User: How does a nanobody grip a mostly helical surface that mixes greasy side chains with charged ones? My target is a SufE family protein from a Gammaproteobacteria bacterium.

Target: MDIETFVANFEFLGDWDQRYAYITELGTRLPHMDEALKTEPNRVQGCMSKVWVTGGPHPNDPHRVHLLAEGEGPIVQGLVALLVMIYQDKTPDEIAAIDIDEMFVRLGLDEHLSPNRHIGMYAMVRMIQDIAQKVATTG

Starting nanobody: QVQLVESGGGLVRTGGSLRLSCAASGSISRLNTMKWYRQAPGLQREWIATIYFDGDVEYASSVEGRFTGSRENEETVYLYLNNLEPEDTAVYYCEVVDLGSLQRYWGQGTQVTVSS

Co-folded model of the target and the binder:
């Protein structure tokens, strides 16, 4: 499912309880990371919940970034899955061009996430951008 | 109010096949997920398959490769049971989780009996 389909379904849902339930369902579909990858270097810093992210060149298209991520808790895992949906299998240039502030406004997340979750999502975005920059400089 | 009805159960011989249906009636949103469970006498309900609103399907390892789930439309899903064995004997239940109402509904179940 692509991000534009997610946004359309999100807008179809009438209230925020339904929208959070949809985010949680998205999280249940995200593959769990191998425990061996849940290391301190992969941990998103500045996040109150435990979140891990790693990535590198996609094995079949090395110009694109492939991400692996996991968060603890149903809503956090859903938010992690949303960020993976936005950034997965894109080139570093495409990642750099994504206006994540505009995306959060489109989804109403700028007004409906707690401050700690907001900080945590931006910490993950920064780490994704760092991963993308490494892919760009090694390619 | 949504009513959820399973059908297609019956008596089959070992190695046989059945198609189960789960159909919702009443007001259900297109954003629903339908799940199949089964319960043998004296055991806990066992999750078998999840059929998402977009038609994607996840399977329990116990049935993967033998059972196939599919979505016909917003109200109806199927579960194809192949290569049935006596251990598959159970009441098969459908559950729907409807994001549009935040409600869960269960069907009454349909009996599957596999004879040797």
């Amino acid at each position: 499912m692509d991000i534009e389909t997610f946004v359309a379904n999100f807008e179809f849902l009438g209230d925020w309880d339904q929208r959070y339930a949809y985010i949680t369902e998205l999280g249940t579909r995200l593959p769990h990371m191998d425990e061996a990858l849940k290391t301190e270097p992969n941990r998103v810093q500045g996040c109150m919940s435990k979140v891990w992210v790693t990535g590198g060149p996609h094995p079949n298209d090395p110009h694109r970034v492939h991400l692996l991520a996991e968060g603890e808790g149903p809503i956090v895992q859903g938010l992690v899955a949303l960020l993976v949906m936005i950034y997965q299998d894109k080139t570093p240039d495409e990642i750099a061009a994504i206006d994540i502030d505009e995306m959060f406004v489109r989804l109403g997340l700028d007004e409906h996430l707690s401050p700690n979750r907001h900080i945590g999502m931006y910490a993950m975005v920064r780490m994704i951008q760092d991963i993308a920059q490494k892919v760009a400089t090694t390619g | 109010q949504v009513q959820l009805v399973e059908s297609g159960g019956g008596l089959v011989r070992t190695g046989g096949s059945l198609r189960l249906s789960c159909a919702a009636s009443g007001s259900i949103s297109r954003l629903n997920t339908m799940k199949w469970y089964r319960q043998a006498p004296g055991l806990q309900r066992e999750w078998i398959a999840t059929i998402y609103f977009d038609g994607d399907v996840e399977y329990a390892s116990s049935v993967e490769g033998r059972f196939t789930g599919s979505r016909e439309n917003e109200e109806t899903v199927y579960l194809y049971l192949n290569n049935l064995e006596p251990e598959d004997t159970a009441v098969y239940y459908c559950e729907v989780v409807d994001l549009g109402s935040l409600q869960r509904y269960w069907g009454q179940g349909t009996q599957v009996t596999v004879s040797s």

Advisor: It has to cover nonpolar groups such as the target's F12, L13 and Y22 while accommodating the charges of E25 and R29. Every structure and binding outcome here is computed, not measured. Numbering is sequential along each chain, with no antibody scheme. Mutations are always in the binder, and the reference is the best design so far.

User: L31 in CDR1 touches the target's N9, F12 and L13, and L99 in CDR3 touches A21 and Y22. Would L31F/L99G hurt binding?

Advisor: Yes, it's predicted to hurt badly, and the mutant has no reliable docking position. Phenylalanine may crowd one patch while glycine uncovers the other, but their effects can't be separated.

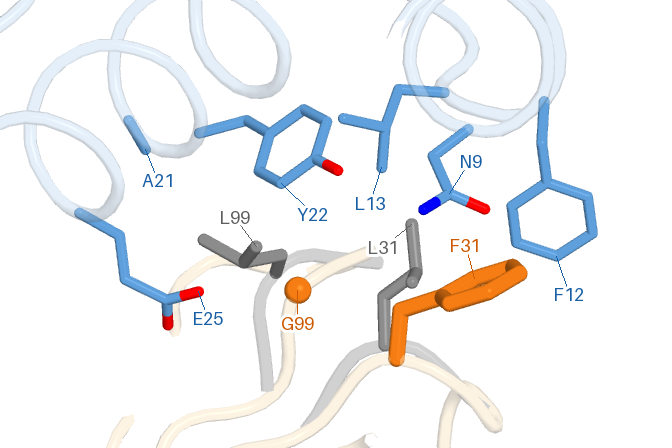
L31F/L99G overlaid on the earlier pose near target N9, F12, L13, A21 and Y22, with old side chains gray, new ones orange and target residues blue. Throughout, dashed lines are the polar contacts of just the one model drawn; the description keeps to bonds found in a majority of the models.

User: S29 in CDR1 grazes the target's F12, and S101 in CDR3 grazes Q18. Is complex formation favoured or disfavoured by S29F/S101G?

Advisor: Strongly disfavoured, by prediction, with no clear binding mode. Such marginal contacts don't explain that, though either mutation could disturb its loop.

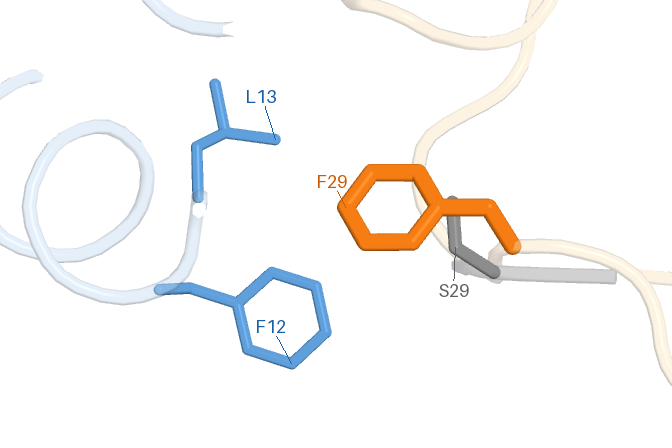
S29F overlaid on the earlier pose beside target F12 and L13.

User: In CDR2, Y52 lies against the target's R29, and D56 forms a salt bridge with it. How does Y52F/D56T alter the interaction?

Advisor: The predicted interaction is greatly diminished. F52 meets both E25 and R29, but T56 only brushes R29. Losing the charge pair is the likely cost.

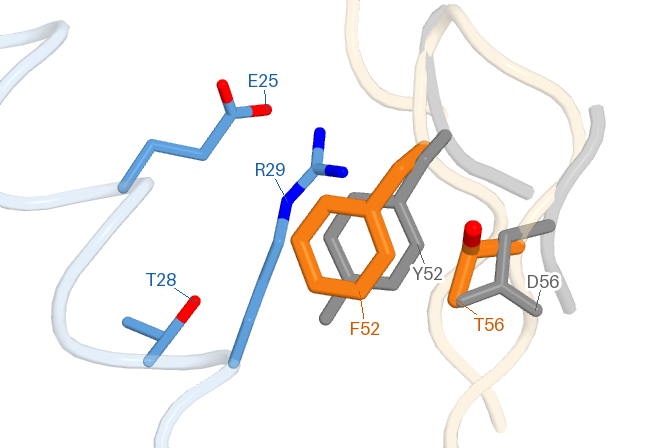
Y52F/D56T with target E25, T28 and R29.

User: Does Y52F alone, at that same R29 contact, favour or disfavour binding?

Advisor: It favours predicted binding and becomes the reference. The ring again rests on the target's E25 and R29, perhaps fitting their carbon stretches better without the hydroxyl. This also points to D56T as the harmful half of the previous pair.

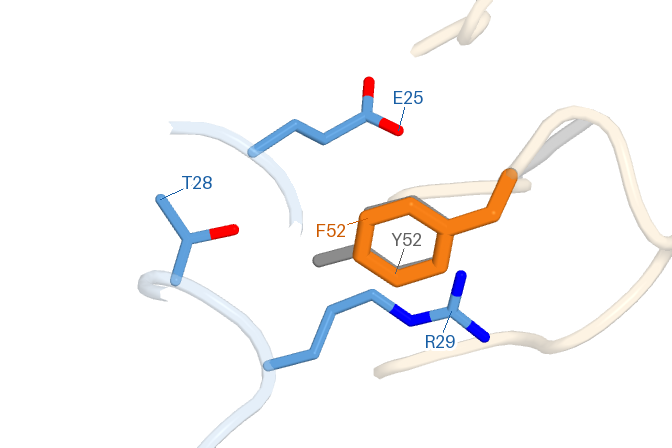
Y52F beside target E25, T28 and R29.

User: S101 just skims the target's Q18. Does S101F strengthen the hold?

Advisor: No, predicted binding gets much weaker, and the placement becomes uncertain. The contacts offer no explanation, although a large ring might unsettle CDR3.

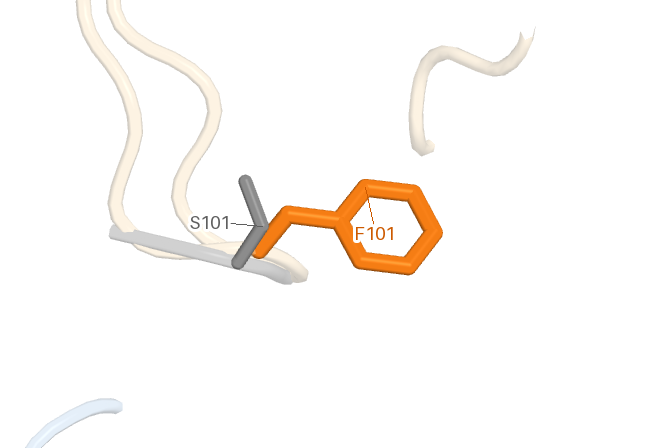
S101F, with no target residue close enough to be drawn.

User: Would L31S, replacing the leucine against the target's N9, F12 and L13, hurt binding?

Advisor: Yes, it's predicted to hurt severely, leaving no trustworthy arrangement of the complex. A small polar serine probably can't supply the nonpolar cover this patch gets from leucine.

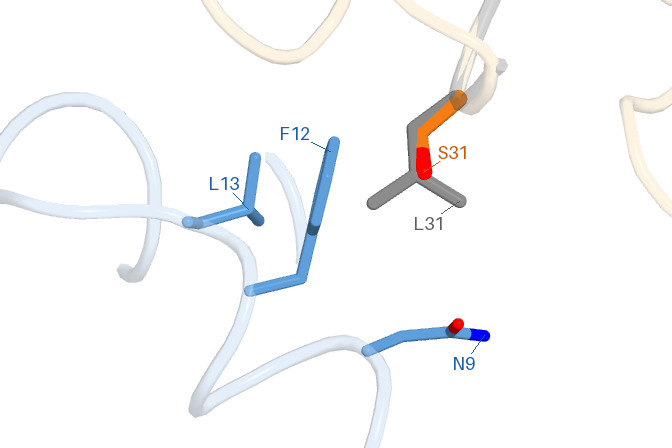
L31S overlaid on the earlier pose near target N9, F12 and L13.

User: The backbone of G100 in CDR3 hydrogen-bonds to the target's Q18. Is complex formation favoured or disfavoured by G100A?

Advisor: Neither; predicted formation is about the same, so the reference keeps glycine. The hydrogen bond survives, and the binder's S29 now leans on the target's F12. A methyl group seems tolerable, plausibly because the bond uses the main chain.

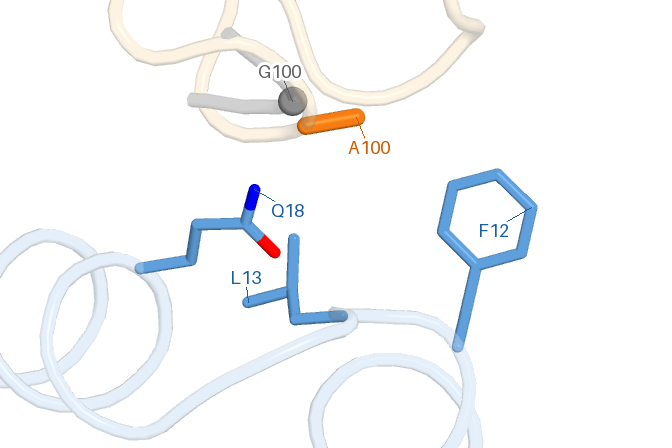
G100A with target F12, L13 and Q18.

User: D54 in CDR2 forms a salt bridge with the target's R29, and L99 covers A21 and Y22. How does D54E/L99F alter the interaction?

Advisor: It is sharply diminished in the prediction, with no dependable pose. Glutamate keeps the charge but reaches farther, which might spoil the pairing. The larger ring at 99 arrives with it, so neither can be blamed alone.

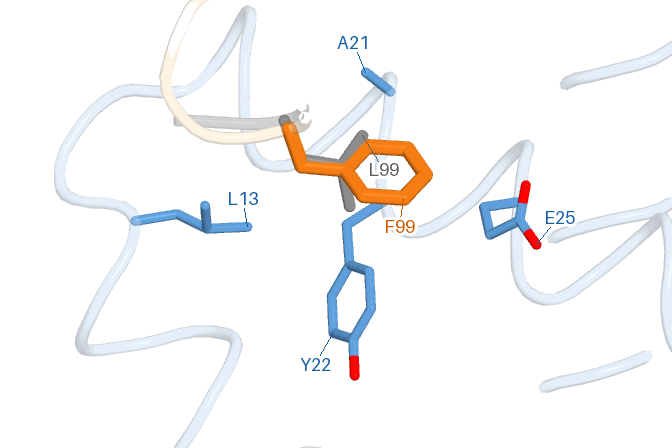
L99F near target L13, A21, Y22 and E25.

User: R30 in CDR1 hydrogen-bonds to the target's N9 and rests on F12, while L31 touches N9, F12 and L13. Does R30Q/L31T favour or disfavour binding?

Advisor: It heavily disfavours predicted binding, and the docking is unresolved. Threonine may share serine's shortcoming at 31, and glutamine lacks arginine's reach and charge. Either could be responsible.

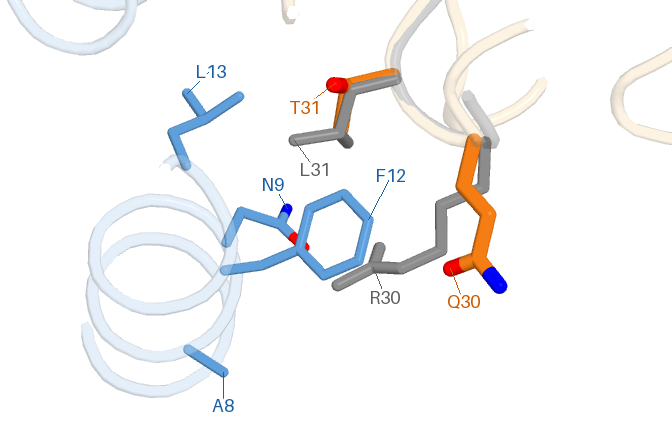
R30Q/L31T overlaid on the earlier pose near target N9, F12 and L13.

User: F52 sits on the target's E25 and R29. Does F52D strengthen the hold?

Advisor: No, computed binding gets far weaker, without a credible pose. An acid near R29 sounds attractive, but it removes the ring's surface and probably brings like charges together at the target's E25.

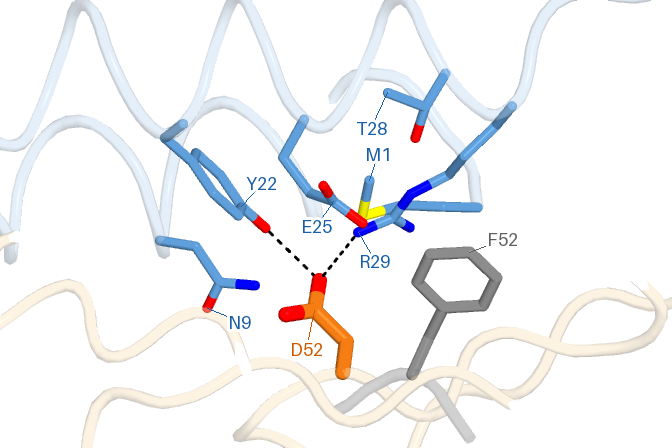
F52D with target residues including Y22, E25, T28 and R29.

User: L31 contacts the target's N9, F12 and L13, and L99 contacts A21 and Y22. Would L31P/L99F hurt binding?

Advisor: No, it should help, actually, and this mutant becomes the reference, retaining Y52F. P31 touches the target's N9, L13 and Y22, while F99 keeps A21 and Y22 and adds E25.

The neighbours shift too. The binder's T33 settles against E25, D54 reaches M1, F53 trades Y22 for N9, and R30 loses its hydrogen bond to N9. Proline may shape CDR1 while the ring covers more helix, but the gain belongs to the pair. L99F is evidently acceptable in this setting, so its earlier setback may reflect D54E or the leucine then at 31.

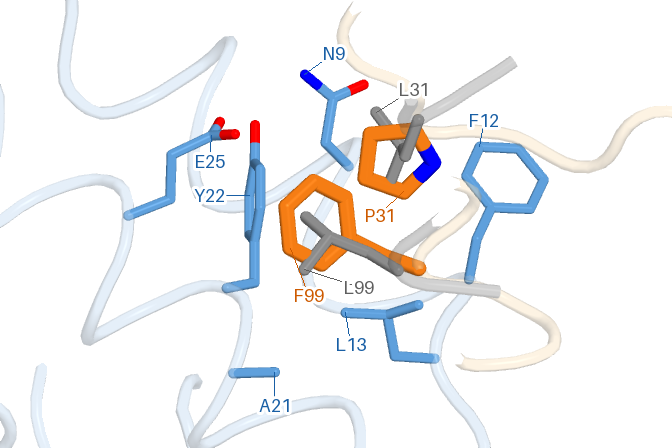
L31P/L99F with target N9, F12, L13, A21, Y22 and E25.

User: F52 still lies on the target's E25 and R29. Is complex formation favoured or disfavoured by F52R?

Advisor: Strongly disfavoured in the model, which finds no convincing placement. Arginine could pair with E25, but it would probably be repelled by R29. Neither charge seems to suit a spot flanked by both.

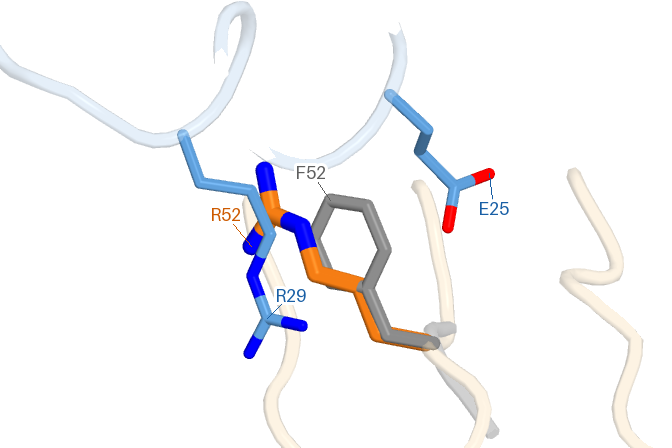
F52R overlaid on the earlier pose beside target E25 and R29.

User: How does F52Y, restoring tyrosine at that E25 and R29 contact, alter the interaction?

Advisor: The predicted interaction is greatly diminished, and the pose is in doubt. The hydroxyl may be awkward to accommodate. The starting design does dock with tyrosine, so the changes at 31 and 99 may leave less room for it.

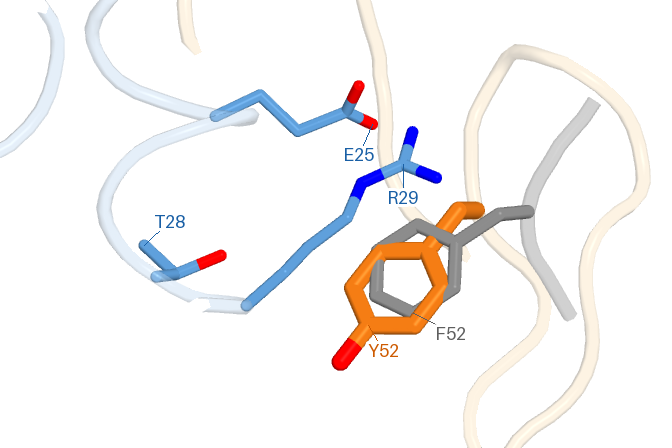
F52Y near target E25, T28 and R29.

User: P31 touches the target's N9, L13 and Y22, and F53 in CDR2 touches N9. Does P31K/F53L favour or disfavour binding?

Advisor: It is predicted to disfavour binding markedly, with no well-defined complex. Lysine puts a flexible, charged chain on a largely nonpolar patch, and leucine removes an aromatic face. Both are plausible costs.

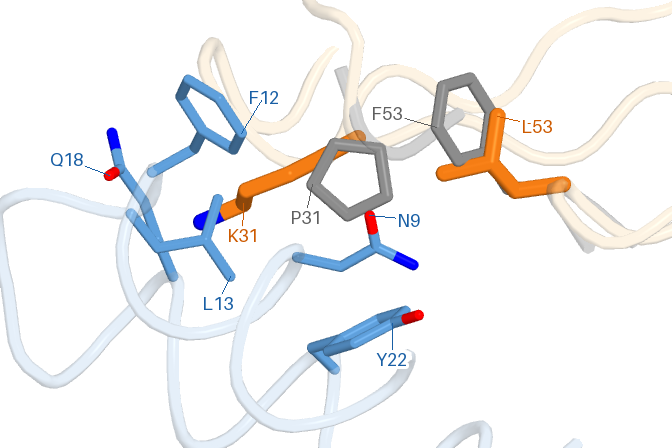
P31K/F53L overlaid on the earlier pose near target N9, F12, L13, Q18 and Y22.

User: F53 rests against the target's N9, and S101 lightly meets Q18. Does F53L/S101T strengthen the hold?

Advisor: No, predicted binding gets much weaker. L53 only just reaches N9, and T101 stays as marginal at Q18 as serine. The thinner contact at 53 is a reasonable suspect, but threonine's branching could also disturb CDR3.

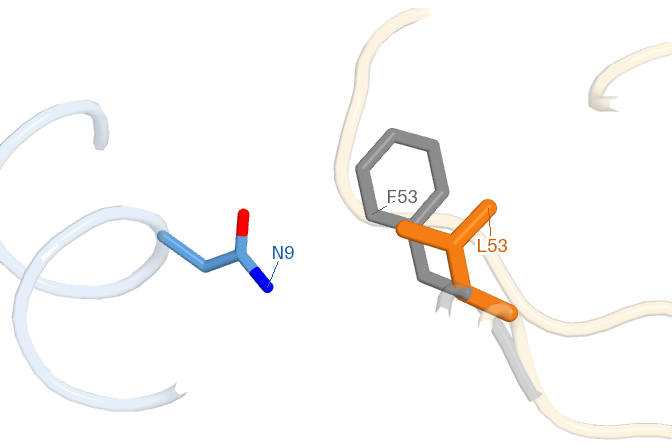
F53L beside target N9.

User: Which design comes out best overall?

Advisor: The one carrying L31P/Y52F/L99F. It is predicted to bind far better than the start, with a confidently modelled interface.

Final nanobody: QVQLVESGGGLVRTGGSLRLSCAASGSISRPNTMKWYRQAPGLQREWIATIFFDGDVEYASSVEGRFTGSRENEETVYLYLNNLEPEDTAVYYCEVVDFGSLQRYWGQGTQVTVSS

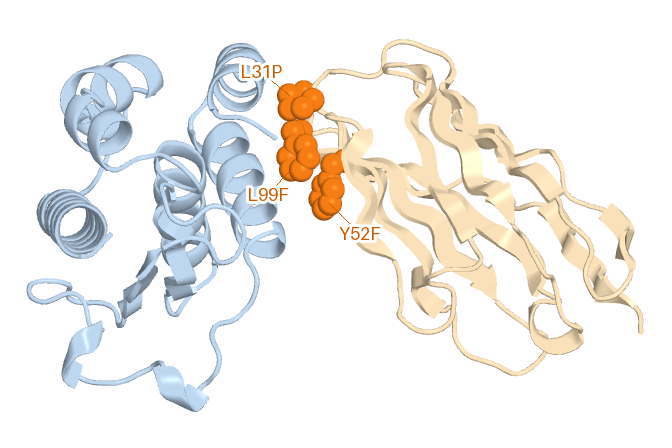
The whole final complex, with the target pale blue, the binder pale orange and side chains that differ from the start as orange spheres.

User: So what does this target want from a binder?

Advisor: The predictions favour nonpolar rings flanked by well-placed polar groups. The clearest preference is phenylalanine at binder position 52, against the target's E25 and R29. Proline at 31, facing N9, L13 and Y22, is favoured together with phenylalanine at 99, over A21, Y22 and E25.

Around them, the model supports keeping D54 and D56 paired with the target's R29, with firmer evidence for D56. The binder's T33 hydrogen-bonds to E25, and a small residue at 100 bonds to Q18 through its backbone. R30 rests on the target's F12, F53 on N9, and L102 on D17 and Q18, though none of these three is tested alone.

The predictions argue against a charge or hydroxyl at 52, serine at 31, threonine at 56 and phenylalanine at 101. Other polar residues at 31 and a smaller side chain at 53 also look unpromising, but that evidence comes only from paired mutations.